A phenylalanine at the very end of the target chain sits at the centre of this binding site, surrounded by loops from both domains of an antibody Fv. The target is a putative Se/S carrier protein-like domain-containing protein from Anaerococcus, or possibly one domain of it.

Target sequence: MLGEDFVLFSFEKFEDPAAALDKLKNFDKARLIPLPPEIDAGCGYALRIREKDLTKALAILEESDYDGIFLMERDKNGRRVISSYVF

Starting Fv: VH: QVQLVQSGAEVKKPGSSVKVSCKASGGSLDDYVISWVRQAPGQGLEYLGWIIPELGKTKYNEKFKGRVTITADKSTSTAYMELSSLRSEDTAVYYCARHPLGAYLGPGAFDYWGQGTMVTVSS VL: DVVMTQSPLSLPVTLGQPASISCRSSQSPKNPGLKQNLYWFQQRPGQSPRRLIYKASNRDSGVPDRFSGSGSGTDFTLKISRVEAEDVGVYYCMQLLKQRYTFGQGTKLEIK

In silico complex, binder last:
């Protein structure tokens, strides 16, 4: 039951991930991770947050703070699956 | 069942603006994303942008950069799309469409569409 | 920018026969592990579009089982196992990437 889903923000510029994390520093389990190879972006780091926190994160982050938003989940076999986040 | 009801057809002159409304009848916008798509006569579908009404957050198709503005009024459960500096090639049917915010609320994008609003741009 | 290319653009079909519509994304194949948010829509004459397929292969509620979607990576297919008169219309694929939606050009299906 604890296969918690995450959201990843991608970035184009090297300095942007740390700046975005600083805005979300009080979010539980928010952290930078190496950019998963499934994602094509200019910066090699992604900002991970819990999926349930996405609405709160979007109330803080502006469009210019990131490049894309992705869902990171597990399939039936426990394998990581990454897709563009569906609004 | 929630319906998306759009404002009526409009005839506009080049250089002017149009603002099309999309009202959620029988519900609210709070848990949805509202997207705007247009279709020129005899042509395909073209995405304009979206809004998350709960947050006022938007994203636009870069092709329309600076000409399209999407807003929402939560008190009336109505989203709006305004297109400025109209040209004859902006003649199209404009649709709003919705989907639930968050992966667990539904299967994805554009699960319900408004009836469309014809905008004609002519001199 | 991502371009979605459909083939064919015009598809005359005999009633009761199968139909197949291809959709290709210009997105680079160097992202082969990214699950595609690929959708299929049907637009009957004079109507708003209707979603048929979400996430490449999942049929919407109320969509007949003669419709199926498949594909991954950059190549996707919508199949109709036996075309019926009510299937006349234009079919669009659409991809979601980085919160941007891109439609294909459309495929006009007609009964010949």
């Amino acid at each position: 039951m604890l296969g918690e889903d995450f959201v990843l923000f991608s970035f184009e510029k090297f300095e942007d991930p740390a700046a975005a994390l600083d805005k979300l520093k009080n979010f539980d389990k928010a952290r930078l991770i190496p950019l998963p190879p499934e994602i094509d972006a200019g910066c090699g780091y992604a900002l991970r947050i819990r999926e349930k926190d996405l609405t709160k994160a979007l109330a803080i982050l502006e469009e210019s703070d990131y490049d894309g938003i992705f869902l990171m989940e597990r399939d039936k076999n426990g394998r990581r699956v990454i897709s563009s986040y569906v609004f | 069942q929630v319906q998306l009801v759009q404002s009526g057809a409009e005839v506009k002159k080049p250089g002017s603006s149009v603002k099309v409304s999309c009202k959620a009848s029988g519900g609210s916008l709070d848990d949805y994303v509202i997207s705007w798509v247009r279709q020129a006569p005899g042509q395909g579908l073209e995405y304009l942008g979206w809004i998350i009404p709960e947050l006022g957050k938007t994203k636009y198709n870069e092709k329309f950069k600076g000409r399209v503005t999407i807003t929402a009024d939560k008190s009336t459960s109505t989203a709006y799309m305004e297109l400025s500096s109209l040209r004859s090639e902006d003649t199209a049917v404009y649709y709003c469409a919705r989907h639930p915010l968050g992966a667990y609320l539904g299967p994805g994008a554009f699960d319900y569409w408004g009836q469309g609003t014809m905008v004609t741009v002519s001199s | 920018d991502v371009v979605m290319t459909q083939s064919p653009l015009s598809l005359p079909v005999t009633l009761g026969q199968p139909a197949s519509i291809s959709c290709r994304s210009s997105q680079s194949p160097k992202n082969p592990g990214l699950k595609q948010n690929l959708y299929w829509f049907q637009q009957r004459p004079g109507q708003s579009p209707r979603r048929l397929i979400y996430k490449a292969s999942n049929r919407d509620s109320g969509v007949p089982d003669r419709f199926s979607g498949s594909g991954s990576g950059t190549d996707f297919t919508l199949k109709i196992s036996r075309v019926e008169a009510e299937d006349v219309g234009v079919y669009y694929c659409m991809q979601l990437l980085k919160q941007r939606y891109t439609f294909g050009q459309g495929t006009k299906l007609e009964i010949k």

All structures and mutation effects described here come from computation, not from experiment. Numbering is sequential along each chain. Binder residues are marked VH or VL, and unmarked residues belong to the target.

Initially, VH Val33, Trp50, Ile52, His99 and Leu101 enclose target Phe87, while the VL loops follow target residues 81–86. Each mutant is built on and compared with the baseline, the best design up to that point.

## Mutant 1

VH Lys57Phe/VL Asn37His is computed to be strongly unfavorable. In the baseline, VH Lys57 hydrogen-bonds to the backbone of Leu58 and Leu61, and VL Asn37 to that of Ser84. A phenylalanine side chain cannot make such bonds, but the mutant has no reliable pose, and neither mutation can be blamed alone.

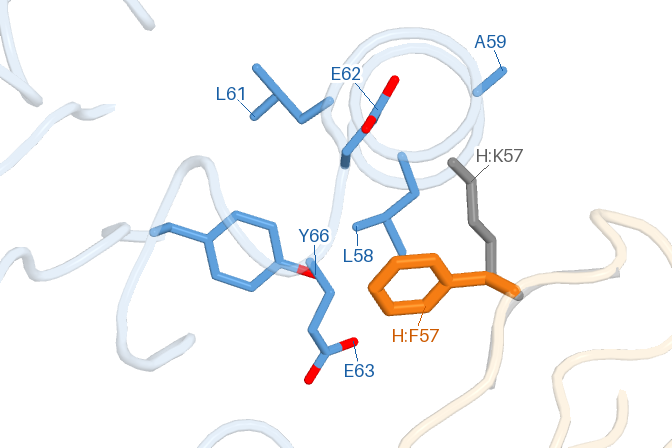
VH Lys57Phe overlaid on the baseline pose near Leu58 and Leu61, with the old side chain gray, the new one orange and target residues blue. Here and below, any dashes link polar atoms that lie close in one sampled model; the discussion ignores those that don't recur across predictions.

## Mutant 2

With VL Leu34Arg/Leu97Arg, the modelled interaction gets much weaker. VL Leu34 rests against Glu38, Phe70, Ile82 and Ser83, whereas VL Leu97 only grazes Ser84. A charge may suit the partly hydrophobic patch poorly, although the mutant's placement is too uncertain to confirm this.

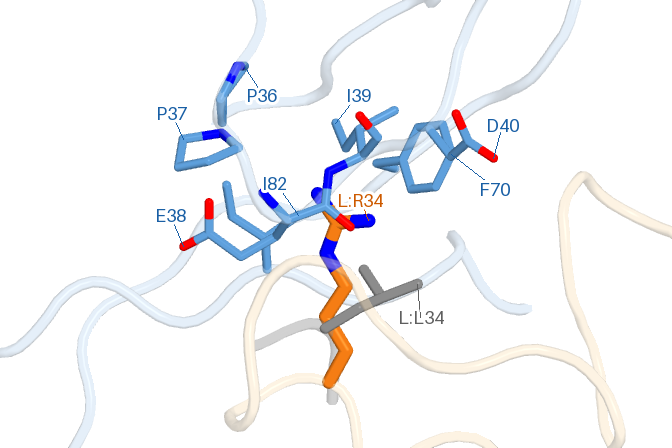
VL Leu34Arg overlaid on the baseline pose near Glu38, Phe70 and Ile82.

## Mutant 3

VL Asn37Gln is computed to be unfavorable. The asparagine bonds to the Ser84 backbone and touches Val86. Glutamine keeps the amide but adds a methylene, so length may matter here. No dependable complex is available to show the new contacts.

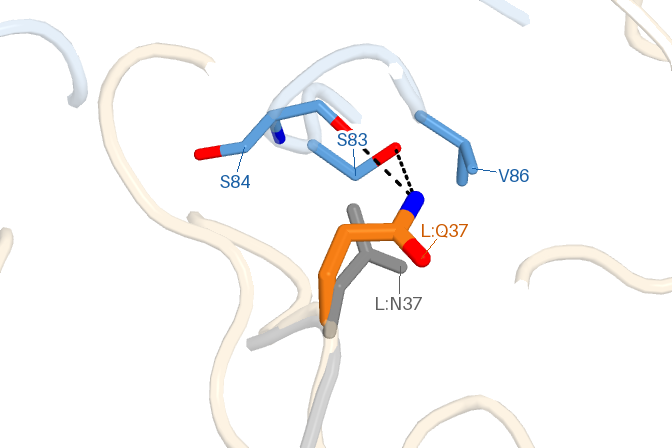
VL Asn37Gln beside Ser83, Ser84 and Val86.

## Mutant 4

VH His99Met/VL Gly33Met makes the modelled interaction far weaker. VH His99 lies against Phe87 and bonds to its backbone, and VL Gly33 brushes Glu38 and Ile82. Lost polarity or added bulk could be responsible, but the mutant cannot be placed reliably.

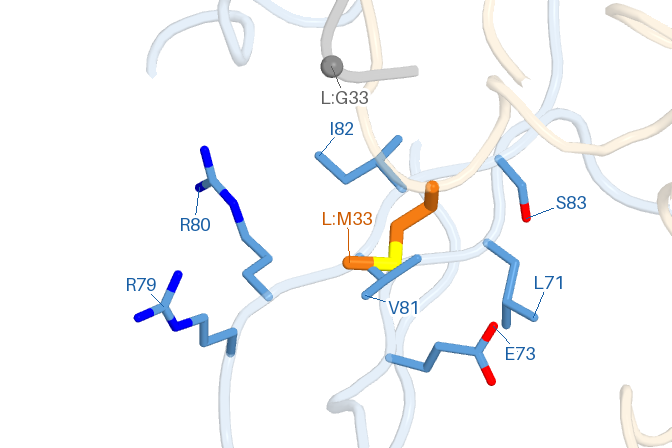
VL Gly33Met overlaid on the baseline pose near Val81, Ile82 and Ser83.

## Mutant 5

VH Gly102Tyr is computed to be strongly favorable and becomes the baseline. The glycine in CDR-H3 hardly reaches Tyr85. Tyrosine lies against Glu51 and Lys52 and hydrogen-bonds to Thr55, and VH Leu101 gains a backbone bond to Tyr85. Engaging this target helix apparently outweighs losing the VH Lys57 hydrogen bonds and the salt bridge from VH Lys59 to Glu63.

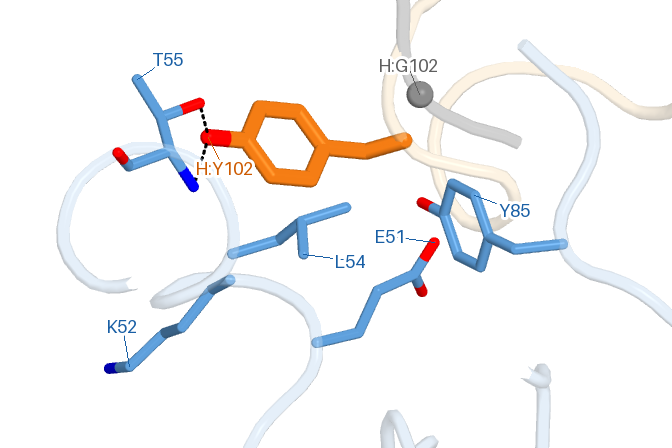
VH Gly102Tyr with Glu51, Lys52, Thr55 and Tyr85.

## Mutant 6

VH Tyr104Phe/VL Lys55Asn weakens the modelled interaction. VH Tyr104 contacts Glu51 and Lys52, and VL Lys55 forms a salt bridge with Glu73. Neither replacement keeps a persistent contact, so the missing hydroxyl, the missing charge or both may matter.

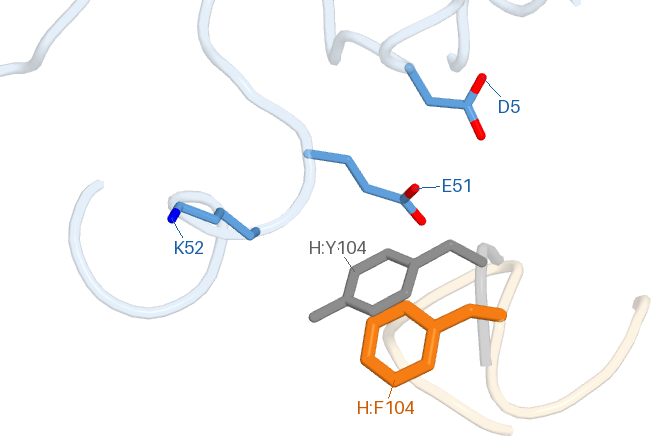
VH Tyr104Phe near Asp5, Glu51 and Lys52.

## Mutant 7

For VH Trp50Leu/VL Lys55Tyr, the computed effect is unfavorable. The broad ring of VH Trp50 rests on Phe87, which the smaller leucine scarcely reaches. VL Tyr55 exchanges the Glu73 salt bridge for a glancing contact with Val86. Either loss could account for the result.

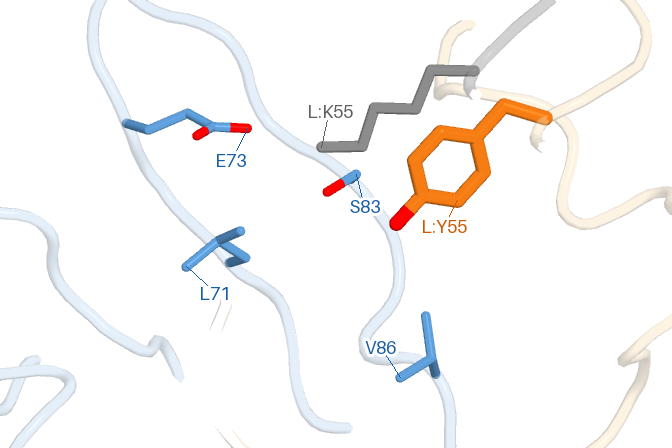
VL Lys55Tyr near Glu73 and Val86.

## Mutant 8

The modelled interaction gets much weaker with VH His99Tyr/VL Tyr101Phe. VH Tyr99 keeps the histidine's contact with Val86 but not with Phe87. VL Phe101 lacks the hydroxyl that bonds to the Phe87 backbone and loses its packing too. Both mutations thus appear to loosen the enclosure around Phe87.

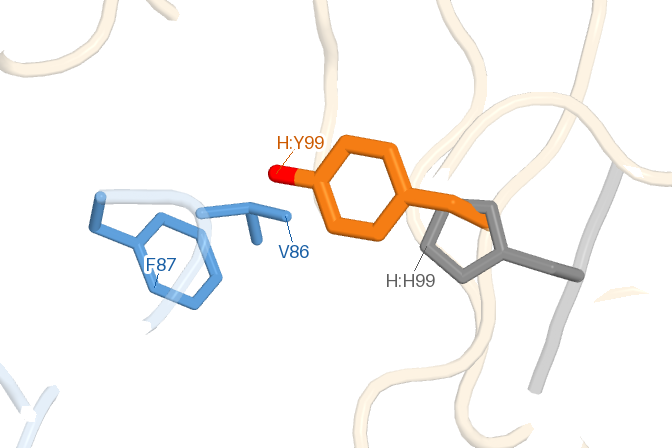
VH His99Tyr beside Val86 and Phe87.

## Mutant 9

VL Asn31Tyr/Gln99Ile is computed to be unfavorable. VL Tyr31 trades contact with Glu38 for hydrogen bonds to Ser10 and Asp67 and packing against Ile39 and Phe70. VL Ile99 still touches Phe87. However, the binder shifts, and VH Trp50 and VH Ile52 leave Phe87, which may cost more than the new contacts return.

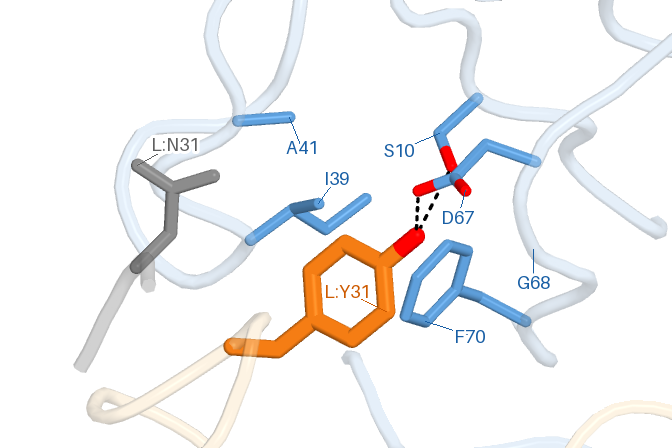
VL Asn31Tyr near Ser10, Ile39, Asp67 and Phe70, with the old binder overlaid on the new pose.

## Mutant 10

VL Asn37Val gives a weaker modelled interaction. Valine cannot replace the amide's hydrogen bond to the Ser84 backbone, and it only skims Ser83, Ser84 and Val86. A compact side chain alone seems insufficient here.

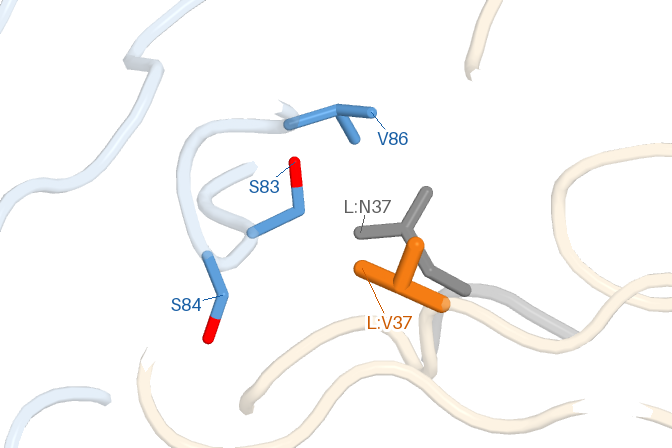
VL Asn37Val with Ser83, Ser84 and Val86.

## Mutant 11

VH His99Phe/Tyr104Ile is computed to be highly unfavorable. VH Phe99 retains contact with Val86 and Phe87, but VH Ile104 loses Glu51 and Lys52. The Glu73 salt bridge and the bond from VL Tyr101 to Phe87 also disappear. The two mutations' contributions cannot be separated.

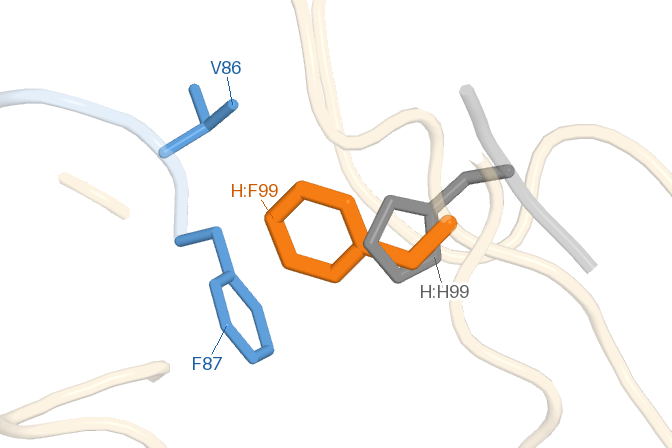
VH His99Phe beside Val86 and Phe87, with the old binder overlaid on the new pose.

## Mutant 12

VL Asn37Gln, now on the baseline carrying VH Tyr102, again weakens the modelled interaction. Glutamine preserves the Ser84 bond, but VL Tyr101 loses Phe87 and VH Tyr104 loses Glu51. The longer side chain may keep its own bond at the expense of the fit elsewhere.

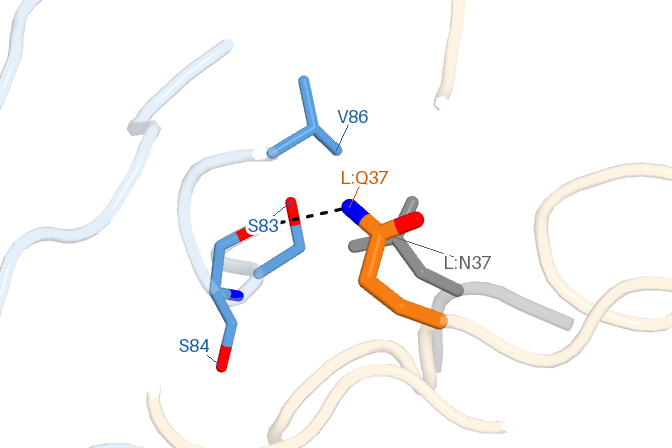
VL Asn37Gln near Ser83, Ser84 and Val86.

## Mutant 13

With VH Tyr102Asp, the modelled interaction gets far weaker. Aspartate keeps none of the tyrosine's contacts with Glu51, Lys52 and Thr55, and the returning polar contacts of VH Lys57 and VH Lys59 do not compensate. A short, negatively charged side chain probably covers the helix poorly and may be repelled by Glu51.

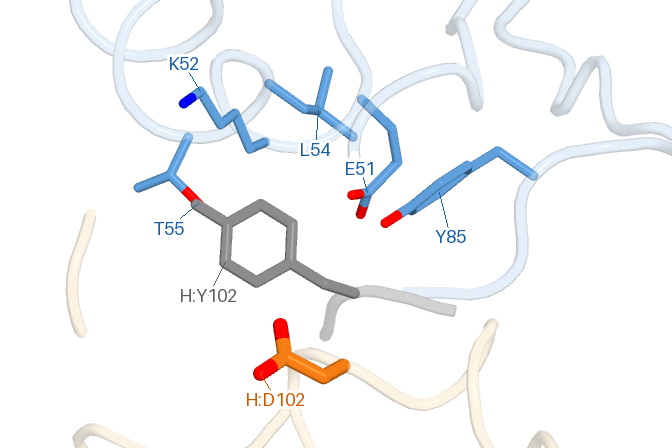
VH Tyr102Asp with Glu51, Lys52 and Thr55.

## Mutant 14

On its own, VH His99Met is computed to be unfavorable. Methionine touches Val86 and Phe87 as histidine does, so the direct contacts do not explain the result. VH Ala103 loses Leu71, and VH Tyr104 loses Glu51 and Lys52, suggesting that histidine helps position CDR-H3.

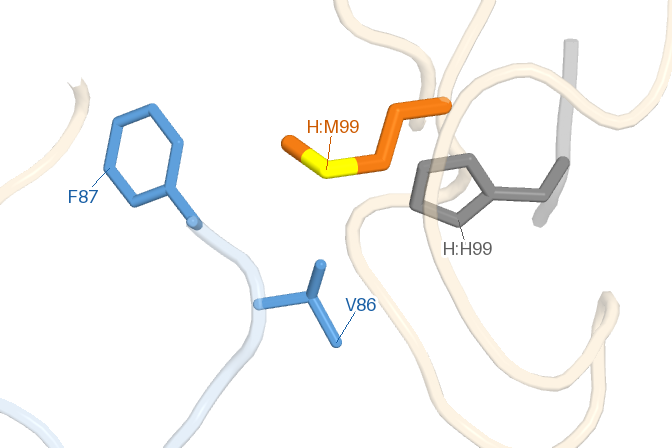
VH His99Met beside Val86 and Phe87.

## Mutant 15

VH Leu101Gln/VL Leu34Asn greatly weakens the modelled interaction. In the baseline, VH Leu101 lies against Phe87, and VL Leu34 against the patch containing Phe70 and Ile82. Polar amides are probably poor partners for these nonpolar surfaces, though no trustworthy pose emerges for the mutant.

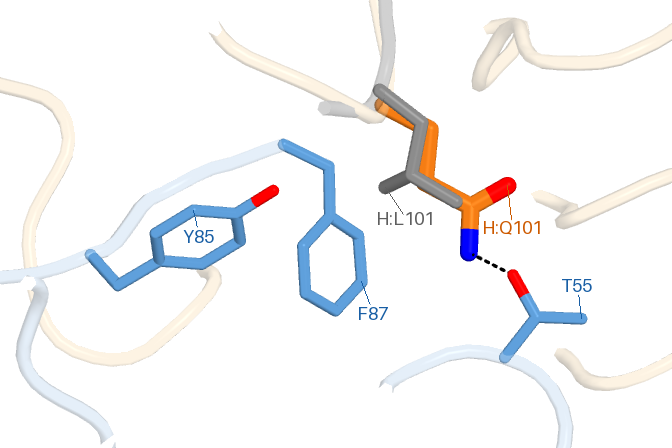
VH Leu101Gln near Thr55, Tyr85 and Phe87.

## Mutant 16

VL Ala56Val is computed to be favorable and is carried into the baseline. Neither side chain at this CDR-L2 position holds a contact with the target. The adjacent VL Lys55 gains a hydrogen bond to Ser83, and VL Asn31 gains contact with Asp40. The effect is presumably indirect, perhaps through loop positioning.

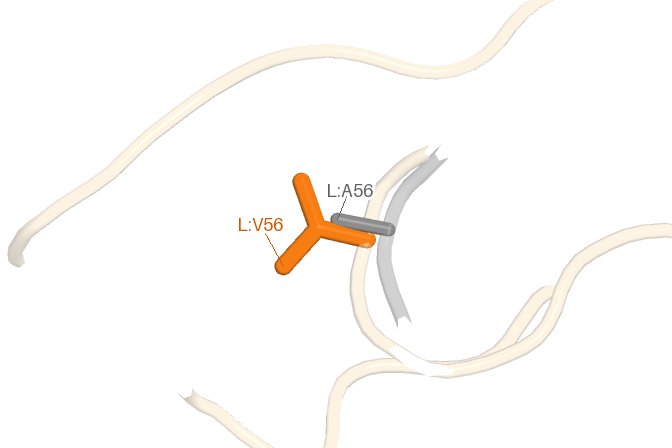
VL Ala56Val, with no target residue close enough to be drawn.

## Mutant 17

The modelled interaction gets weaker with VH Gly108Leu/VL Leu34Ile. VH Leu108 reaches Tyr85 and Val86, where glycine only grazes Val86, and VL Ile34 adds Ser84 to the leucine's contacts. Meanwhile, VH His99 loses Val86, and VL Asn31 loses Ile39 and Asp40. The new packing may displace more useful interactions.

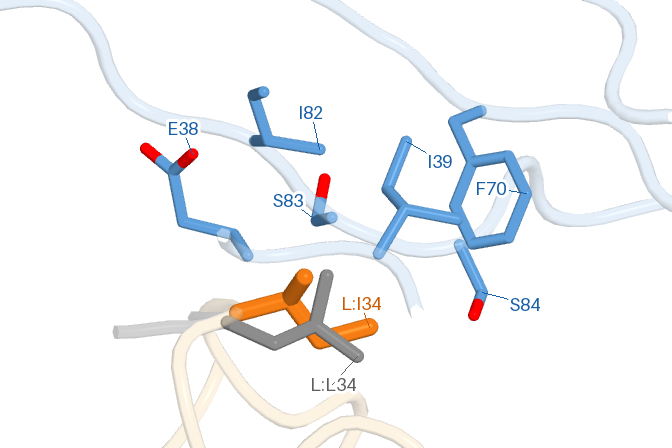
VL Leu34Ile with Glu38, Phe70, Ile82, Ser83 and Ser84.

## Mutant 18

With VH Tyr102Leu/VL Lys35Ile, the modelled interaction gets stronger, and both mutations are kept. VH Leu102 gives up the tyrosine's contacts and settles against Leu54. VL Ile35 retains the lysine's contacts with Val81 and Ser83 and its backbone bond to Ile82, and now also packs against Ile82. Both add hydrophobic contact, a plausible source of the gain, but neither is tested alone.

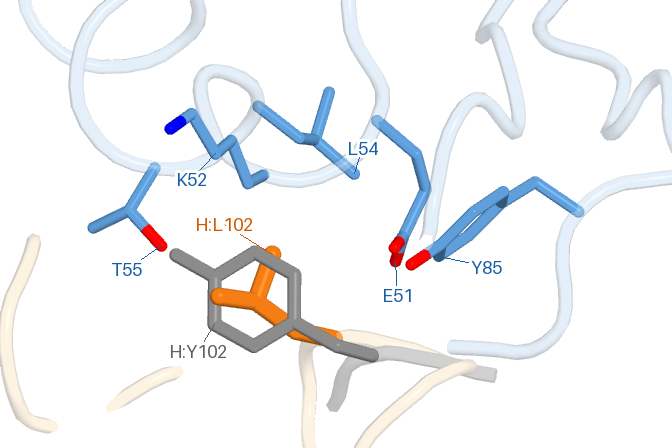
VH Tyr102Leu with Glu51, Lys52, Leu54 and Thr55.

## Overall best design

Mutant 18 is the best design, with a confidently modelled interface and a predicted interaction much stronger than that of the starting Fv. Its net mutations are VH Gly102Leu/VL Lys35Ile/VL Ala56Val.

Final Fv: VH: QVQLVQSGAEVKKPGSSVKVSCKASGGSLDDYVISWVRQAPGQGLEYLGWIIPELGKTKYNEKFKGRVTITADKSTSTAYMELSSLRSEDTAVYYCARHPLLAYLGPGAFDYWGQGTMVTVSS VL: DVVMTQSPLSLPVTLGQPASISCRSSQSPKNPGLIQNLYWFQQRPGQSPRRLIYKVSNRDSGVPDRFSGSGSGTDFTLKISRVEAEDVGVYYCMQLLKQRYTFGQGTKLEIK

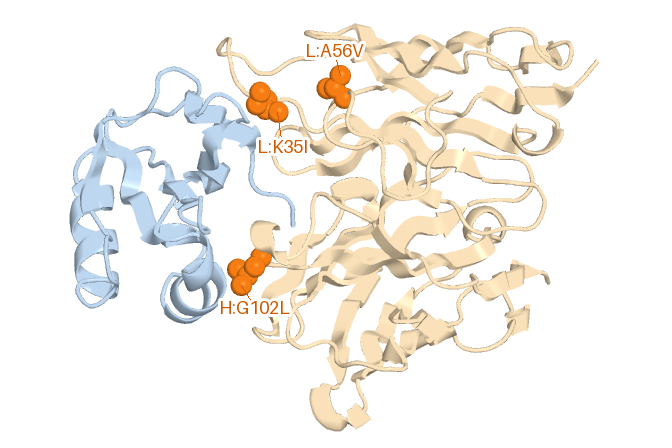
The final complex, with the target pale blue, the binder pale orange and side chains that differ from the start as orange spheres.

## What the target wants from a binder

The predictions favor a largely hydrophobic enclosure for Phe87, formed by VH Val33, Trp50, Ile52, His99 and Leu101, with VL Tyr101 bonding to the target backbone. Along the preceding strand, they favor aliphatic side chains at VL 34 and 35 and the short amide of VL Asn37 facing Ser84.

Against the helix around Leu54, a large uncharged residue is preferred at VH 102, either tyrosine or, alongside VL Ile35, leucine. The best design also retains VH Tyr104 and the salt bridge from VL Lys55 to Glu73, while valine at VL 56 helps without touching the target.

The predictions argue against aspartate at VH 102, a longer or nonpolar residue at VL 37, and replacing VH His99. Paired mutations further suggest avoiding polar or charged residues at VL 34 and VH 101, and new contacts that come at the expense of the enclosure around Phe87.